# Designing a helical minibinder for a Rhodothermus cytochrome c

How can a pair of helices grip a surface made largely of loops, where nonpolar side chains lie among polar groups and exposed backbone? Covering nonpolar surface is generally favorable, but each polar group taken out of water needs a new partner. This site on a class I cytochrome c from Rhodothermus poses that problem to a 63-residue minibinder. All structures and binding effects described here are computed, and none is measured.

The target sequence is: MRTLQVVLLGLAVLAACRSEGQTPSASSEDQVLQLGRRVFQNYCATCHQPNGQGVPGIYPPLTPNEWVQGDKGRLIRLVLHGAQGEMKVGEEVYNNVMTAHDFLTDEQIAAVLTFIRQNFGNQADPVTPEEVAAVRAASRQQGPWDPAVLWEQTGIPQGGD

The starting binder is: QYDEEYEQEMYRTYQLFQQKQRDFNNDDDDDDDDDQRRRAKRAFQQQYQQFQQFYQKFLQQQQ

Here is the predicted structure of the unmutated complex.
């Protein structure tokens, strides 16, 4: 009687992969956008406003423009290290400080940039934590960017050091 | 008309900064050991200081 139990142990392992008939969970993309919204509300919305419109003459809008929808590497550098000096966004010129946000994790920065790039009228591709990590590693701890210099800082570094 | 909308925008922004300041003050009463939270508060204070200077100049121009 007890010998049959040993033979059947191999069967249960193969059933482990079907957790399935369940309601599809929120996609990883939905989870990223939920995190991005939370990060935006906590760290960005006071200046850029909850609606992303900014404040004319003070804080740039996050609606479609060459910074938000442009090169991801440049945008990641902007958020990581901030900017100080004259910055043209669309037809407007701003000259205030955006403080560094390098205290945020790579996941948090990827999520908020994905949220921004897919909200406020934007339709741009997501940012991944790996892209943020690559830029963080390559840009080192820098003071605030001069926007004219930052404009030329494009691309995601290749993974290798 | 344009000036009135901008005045409302500036006042709303000031209110957002005041609310965020209160939020940070409540967190300080509870827990200030989190390095991320502490650095976020410092970055916010720098931004708030900068906005206060701009807002002060804006109010003087309303004279």
């Amino acid at each position: 009687m007890r010998t049959l139990q040993v033979v059947l142990l191999g069967l249960a392992v193969l059933a482990a992969c079907r957790s399935e008939g369940q309601t599809p969970s929120a996609s990883s993309e939905d989870q990223v956008l939920q995190l991005g919204r939370r990060v935006f509300q906590n760290y960005c919305a006071t200046c850029h406003q909850p609606n992303g419109q900014g404040v004319p003459g003070i804080y740039p809008p996050l609606t479609p423009n060459e910074w938000v929808q442009g090169d991801k590497g440049r945008l990641i550098r902007l958020v990581l290290h901030g900017a100080q000096g004259e910055m043209k966004v669309g037809e407007e010129v701003y000259n205030n400080v955006m403080t560094a946000h390098d205290f945020l994790t790579d996941e948090q920065i990827a999520a908020v940039l994905t949220f921004i790039r897919q909200n406020f009228g934007n339709q741009a591709d997501p940012v991944t934590p790996e892209e943020v990590a690559a830029v963080r590693a390559a840009s080192r701890q820098q003071g605030p960017w001069d926007p004219a210099v930052l404009w030329e800082q494009t691309g995601i570094p290749q993974g290798g050091d | 008309q344009y000036d009135e909308e901008y005045e409302q925008e500036m006042y709303r922004t000031y209110q957002l900064f005041q609310q965020k300041q209160r939020d940070f003050n409540n967190d300080d009463d509870d827990d200030d050991d989190d390095d991320q939270r502490r650095r976020a508060k410092r970055a916010f204070q720098q931004q708030y200081q900068q906005f206060q200077q701009f807002y002060q100049k804006f109010l003087q121009q309303q004279q």

Each variant is compared with the parent sequence, meaning the best design so far. Substitutions are always in the binder, and target residues are identified as such.

1. What does F54->Y, in helix 2, do? It is predicted to be neutral, so the parent sequence stays. Both rings rest against target I58, and tyrosine also touches and hydrogen bonds to target N96. Meanwhile, binder Q50 loses its hydrogen bond to the backbone of target V97, so gain and loss may cancel.

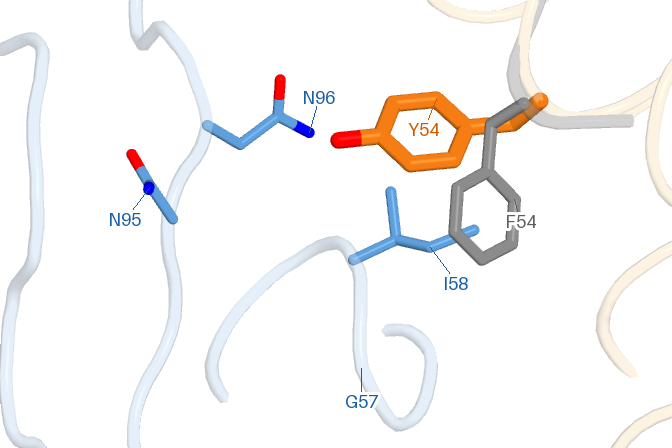
F54->Y is shown near target I58, N95 and N96, with the old side chain gray, the new one orange and target residues blue. Dashes in these pictures mark polar contacts in a single prediction; the text counts only contacts that most of the models share.

2. How do T13->N and F17->H in helix 1 fare alongside Q47->F and F54->Y in helix 2? Predicted affinity decreases sharply. In the parent sequence, T13 hydrogen bonds to target Q49, F17 covers target T46 and Y59, and Q47 bonds to the backbone of target V97. The variant cannot be placed reliably on the target, so its contacts offer no explanation.

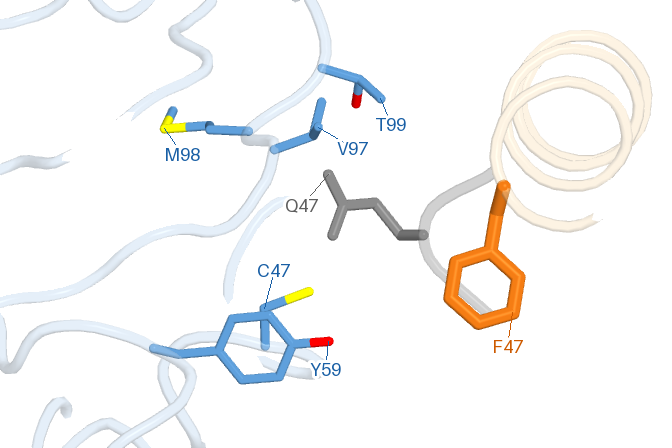
Q47->F is shown near target C47, V97 and T99, with the variant overlaid on the earlier design's pose.

3. What follows from L16->M in helix 1 with Q47->E in helix 2? The variant is expected to be a stronger binder and becomes the parent sequence. Leucine only grazes the target, whereas the longer, flexible methionine settles against target T46 and P50. Residue 47 trades its hydrogen bond to the target V97 backbone for one to target T99, and binder R39 gains a salt bridge with target D102. Either substitution could be responsible.

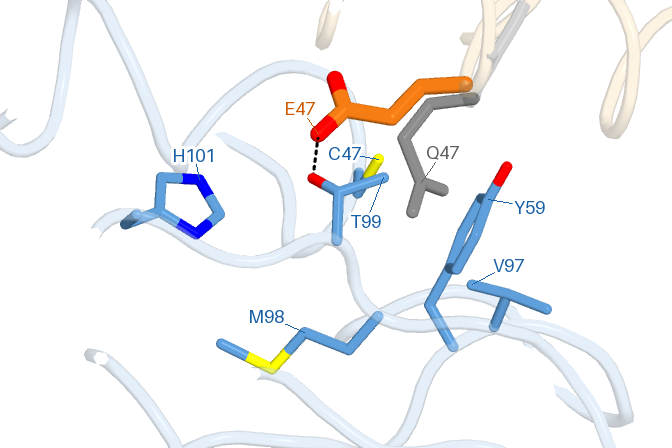
Q47->E is shown with target C47, V97, T99 and H101.

4. What about F17->H on its own? The predicted effect is strongly negative. Histidine still meets target T46, but binder T13 loses its hydrogen bond to target Q49, and binder E47 loses contact with target C47. A smaller, more polar ring may support the surrounding interface less well.

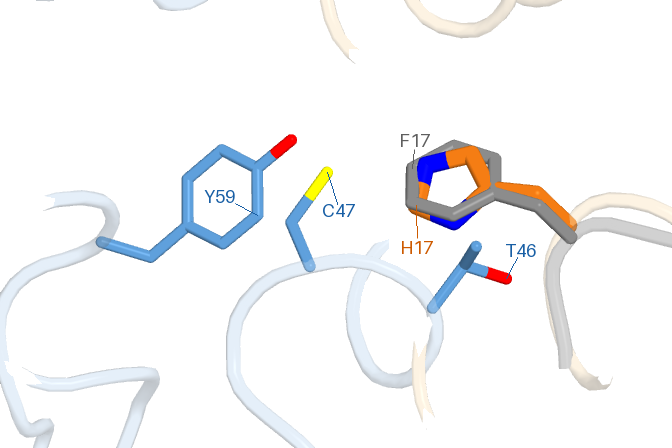
F17->H is shown beside target T46, C47 and Y59.

5. How does the binder respond to E9->L in helix 1? Predicted affinity increases, and the substitution is carried forward. Glutamate hardly reaches the target, while leucine lies against target Q49 and V55, and binder Y6 now meets that valine too. A nonpolar side chain probably covers this patch more readily than a charged one that prefers water.

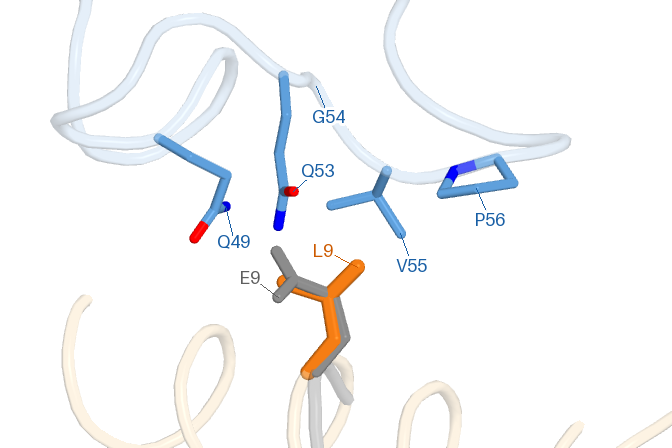
E9->L is shown with target Q49, G54 and V55.

6. What is the effect of Q46->E in helix 2? Predicted affinity is about the same, and Q46 stays. Glutamate makes fuller contact with target T99 than glutamine does, but apparently to little benefit.

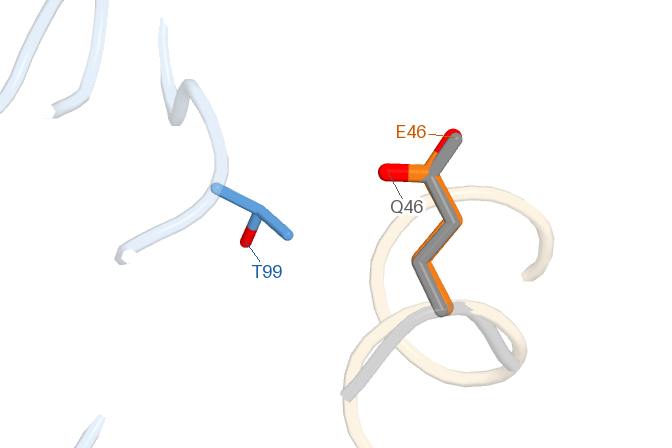
Q46->E is shown next to target T99.

7. What happens when M16->L in helix 1 joins F44->Q, E47->Q and F54->Y in helix 2? The variant is inferior by the score. Residue 16 largely withdraws from target T46 and P50, and residue 44 has no lasting contact in either form. Y54 adds hydrogen bonds to target N96 and the N95 backbone, while binder Q50 again loses its own. Q47 keeps the bond to target T99, so that bond does not require glutamate. Losing methionine is a plausible cause, though it is not isolated.

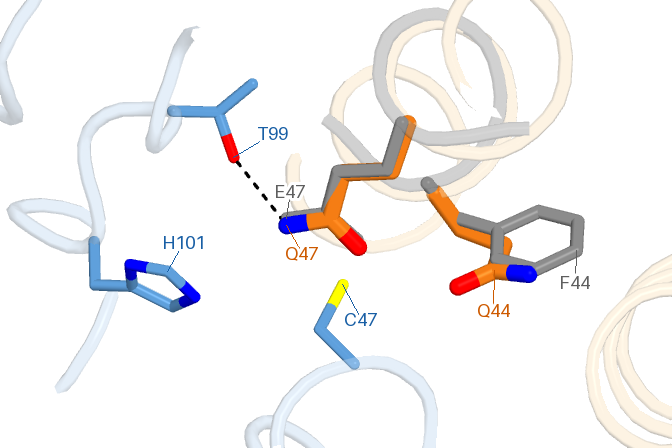
E47->Q and F44->Q are shown with target C47, T99 and H101.

8. Where do Y6->M, L9->W and M16->T in helix 1, plus E47->L in helix 2, lead? This is expected to be a much weaker binder, and it has no dependable modelled placement. Methionine lacks the hydroxyl that Y6 can offer the backbone of target P56, and leucine's side chain cannot hydrogen bond to target T99. Tryptophan may also crowd target V55, but these explanations are conjecture.

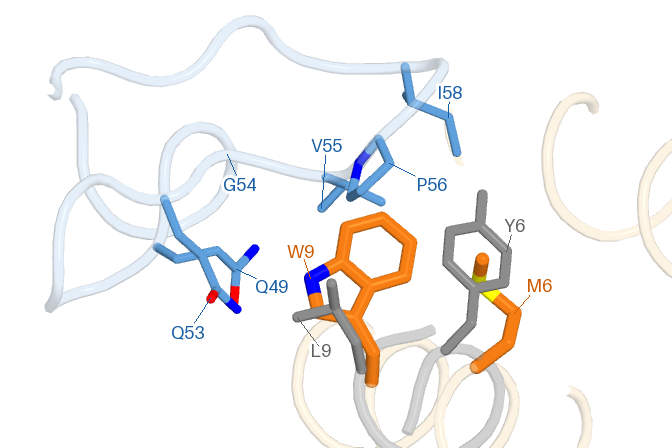
L9->W and Y6->M are superimposed on the earlier design's pose, near target Q49, V55 and P56.

9. What comes of D27->N, in the loop between the helices? The predicted effect is negligible, and D27 is retained. Neither residue steadily touches the target, which probably explains why removing this charge matters so little.

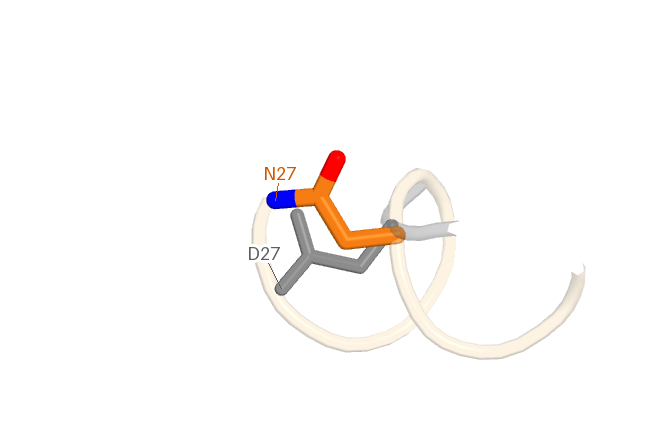
D27->N is shown with no target residue close enough to draw.

10. How do L9->K and M16->L in helix 1 combine with R37->Y and E47->Q in helix 2? The set is predicted to be deleterious. Lysine hydrogen bonds to the backbone of target G54 and touches V55 and P56, but leaves target Q49. Binder residues 6, 16 and 47 lose contact with target V55, P50 and C47 respectively, while residue 37 stays out of the interface. The lost packing may outweigh the new bond.

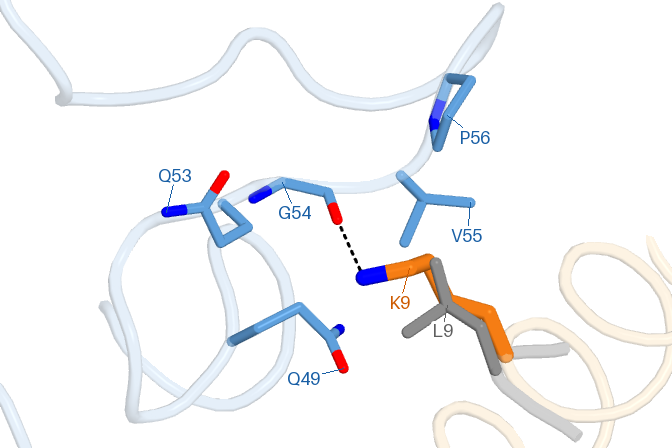
L9->K is shown with target Q49, G54, V55 and P56.

11. And what does L9->I do? Predicted affinity is essentially unchanged, so leucine stays. Isoleucine keeps the contact with target V55 but not Q49, and binder Y6 slips off that valine. Nonpolar cover of target V55 from position 9 seems to matter more than the exact shape.

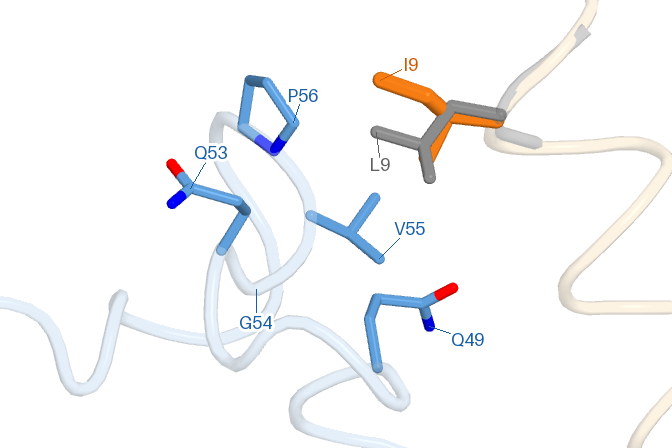
L9->I is shown near target Q49, V55 and P56.

12. How does Q50->E in helix 2 compare? It is predicted to be neutral and is not adopted. Glutamate still lies against target V97 but loses the hydrogen bond to its backbone, consistent with removing the amide donor. That bond appears to contribute little overall.

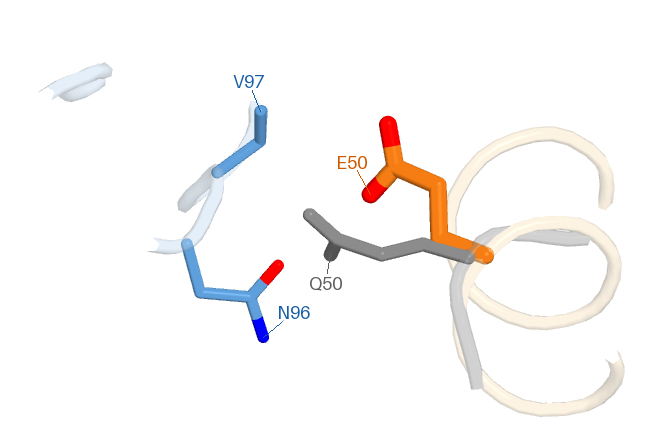
Q50->E is shown beside target N96 and V97.

13. What results from pairing L9->N with F17->L in helix 1? Predicted affinity decreases greatly. Asparagine keeps target V55 but loses Q49, and leucine only brushes target T46 and Y59. Other contacts rearrange: binder Y6 leaves target V55 and P56 for G57, giving up its hydrogen bond, while binder T13 and M16 reach target Y59 and Q49 respectively. The helix appears to sit differently, and either substitution could contribute.

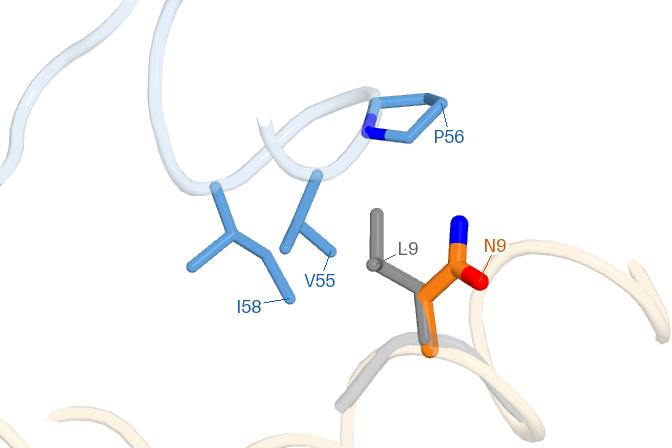
L9->N is shown near target V55, P56 and I58, with the old binder overlaid on the new pose.

14. What happens with E4->P in helix 1 and A43->T, Q50->I and Q62->M in helix 2? The predicted effect is positive, and all four enter the parent sequence. Threonine keeps alanine's contact with target F103 and also reaches target T99. Isoleucine meets target V97 with a nonpolar side chain, giving up the backbone hydrogen bond, and binder E47 loses contact with target C47. Residues 4 and 62 make no lasting contacts, so packing at 43 and 50 is the likelier explanation, though neither is tested alone.

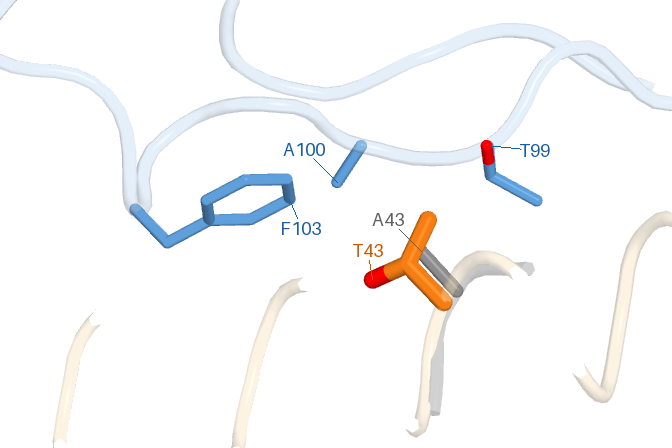
A43->T is shown with target T99, A100 and F103.

15. How do Y6->K and M10->L in helix 1 fare with A40->S and Q46->N in helix 2? The variant is expected to be a weaker binder. Lysine preserves the hydrogen bond to the target P56 backbone but not the ring's packing against target V55 and P56. Residue 10 moves from target I58 to V55, serine adds contact with target Y43, and the shorter asparagine scarcely reaches target T99. Reduced nonpolar cover may account for the decline.

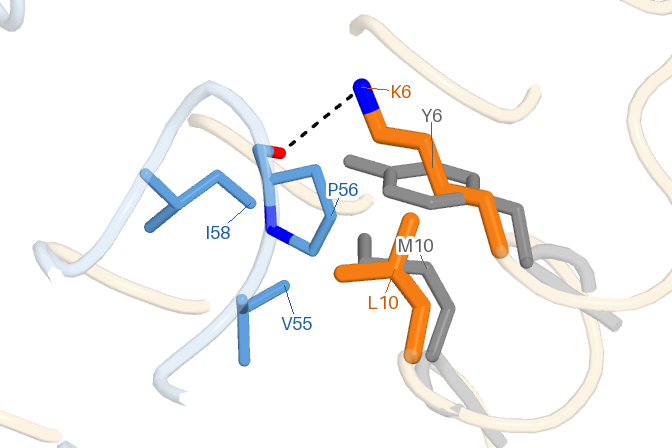
Y6->K and M10->L are shown with target V55, P56 and I58.

16. What do Y6->L, T13->V and K20->N in helix 1 do together with I50->T in helix 2? Predicted affinity decreases. Leucine still touches target P56 but loses the backbone bond and target V55, while valine lacks the hydroxyl to bond with target Q49. Residue 20 switches its hydrogen bond from the target N42 backbone to target T46, and residue 50 leaves target V97. The cost may be spread over several of these changes.

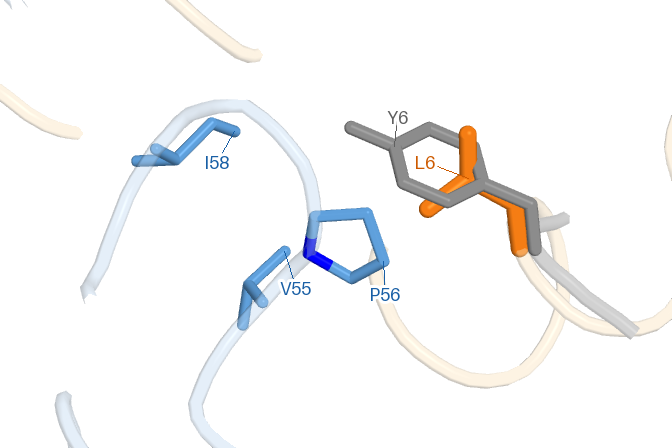
Y6->L is shown beside target V55, P56 and I58.

17. What follows from R12->T and F17->I in helix 1 with Q36->M and E47->D in helix 2? The combination is predicted to be strongly deleterious. Methionine stays against target F103 but forfeits glutamine's hydrogen bonds to that residue's backbone and to target Q108. I17 still meets target T46, although binder M16 no longer does. D47 keeps the bond to target T99, and residue 12 has little contact to lose. Positions 17 and 36 are the likeliest causes, but their effects cannot be separated.

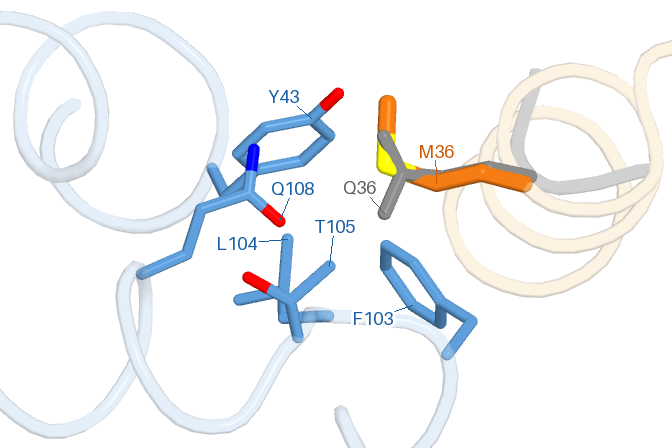
Q36->M is shown with target Y43, F103 and Q108.

The best design is variant 14, which is expected to be a far stronger binder than the start. It carries E4->P, E9->L, L16->M, A43->T, Q47->E, Q50->I and Q62->M, and its interface is modelled with confidence.

Its sequence is: QYDPEYEQLMYRTYQMFQQKQRDFNNDDDDDDDDDQRRRAKRTFQQEYQIFQQFYQKFLQQMQ

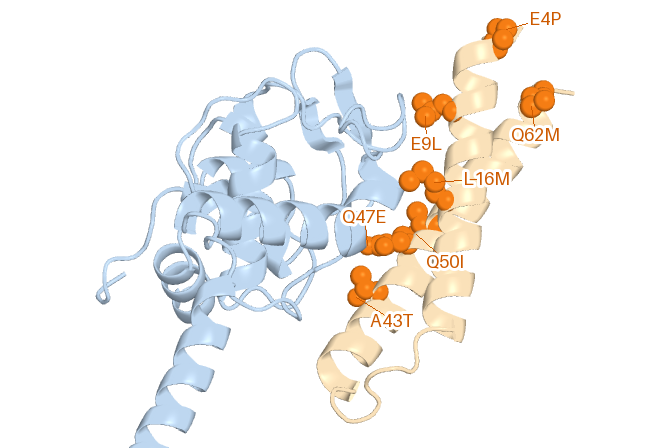
The whole final complex is shown with the target pale blue, the binder pale orange and side chains that differ from the start as orange spheres.

What, then, does this target want? Along binder helix 1, the predictions favor nonpolar cover: leucine or isoleucine at 9 over target V55, and phenylalanine at 17 against target T46. Single substitutions support both choices. Evidence from combined changes also favors Y6 on target V55 and P56, M10 on target I58, and M16 on target T46 and P50, with T13 and K20 supplying hydrogen bonds.

Along helix 2, the favored design mixes polar links with packing. Q36 bonds to target Q108 and the F103 backbone, R39 pairs with target D102, and E47 bonds to target T99. T43 spans target T99 and F103, while the nonpolar I50, F51 and F54 cover target V97, Y59 and I58 respectively.

The predictions argue most clearly against replacing binder F17, since every variant that does so fares much worse, and they also disfavor every combination that removes Y6. An extra hydrogen bond, as with Y54, brings no assured gain in predicted affinity, so each new contact should be weighed against what its neighbors lose.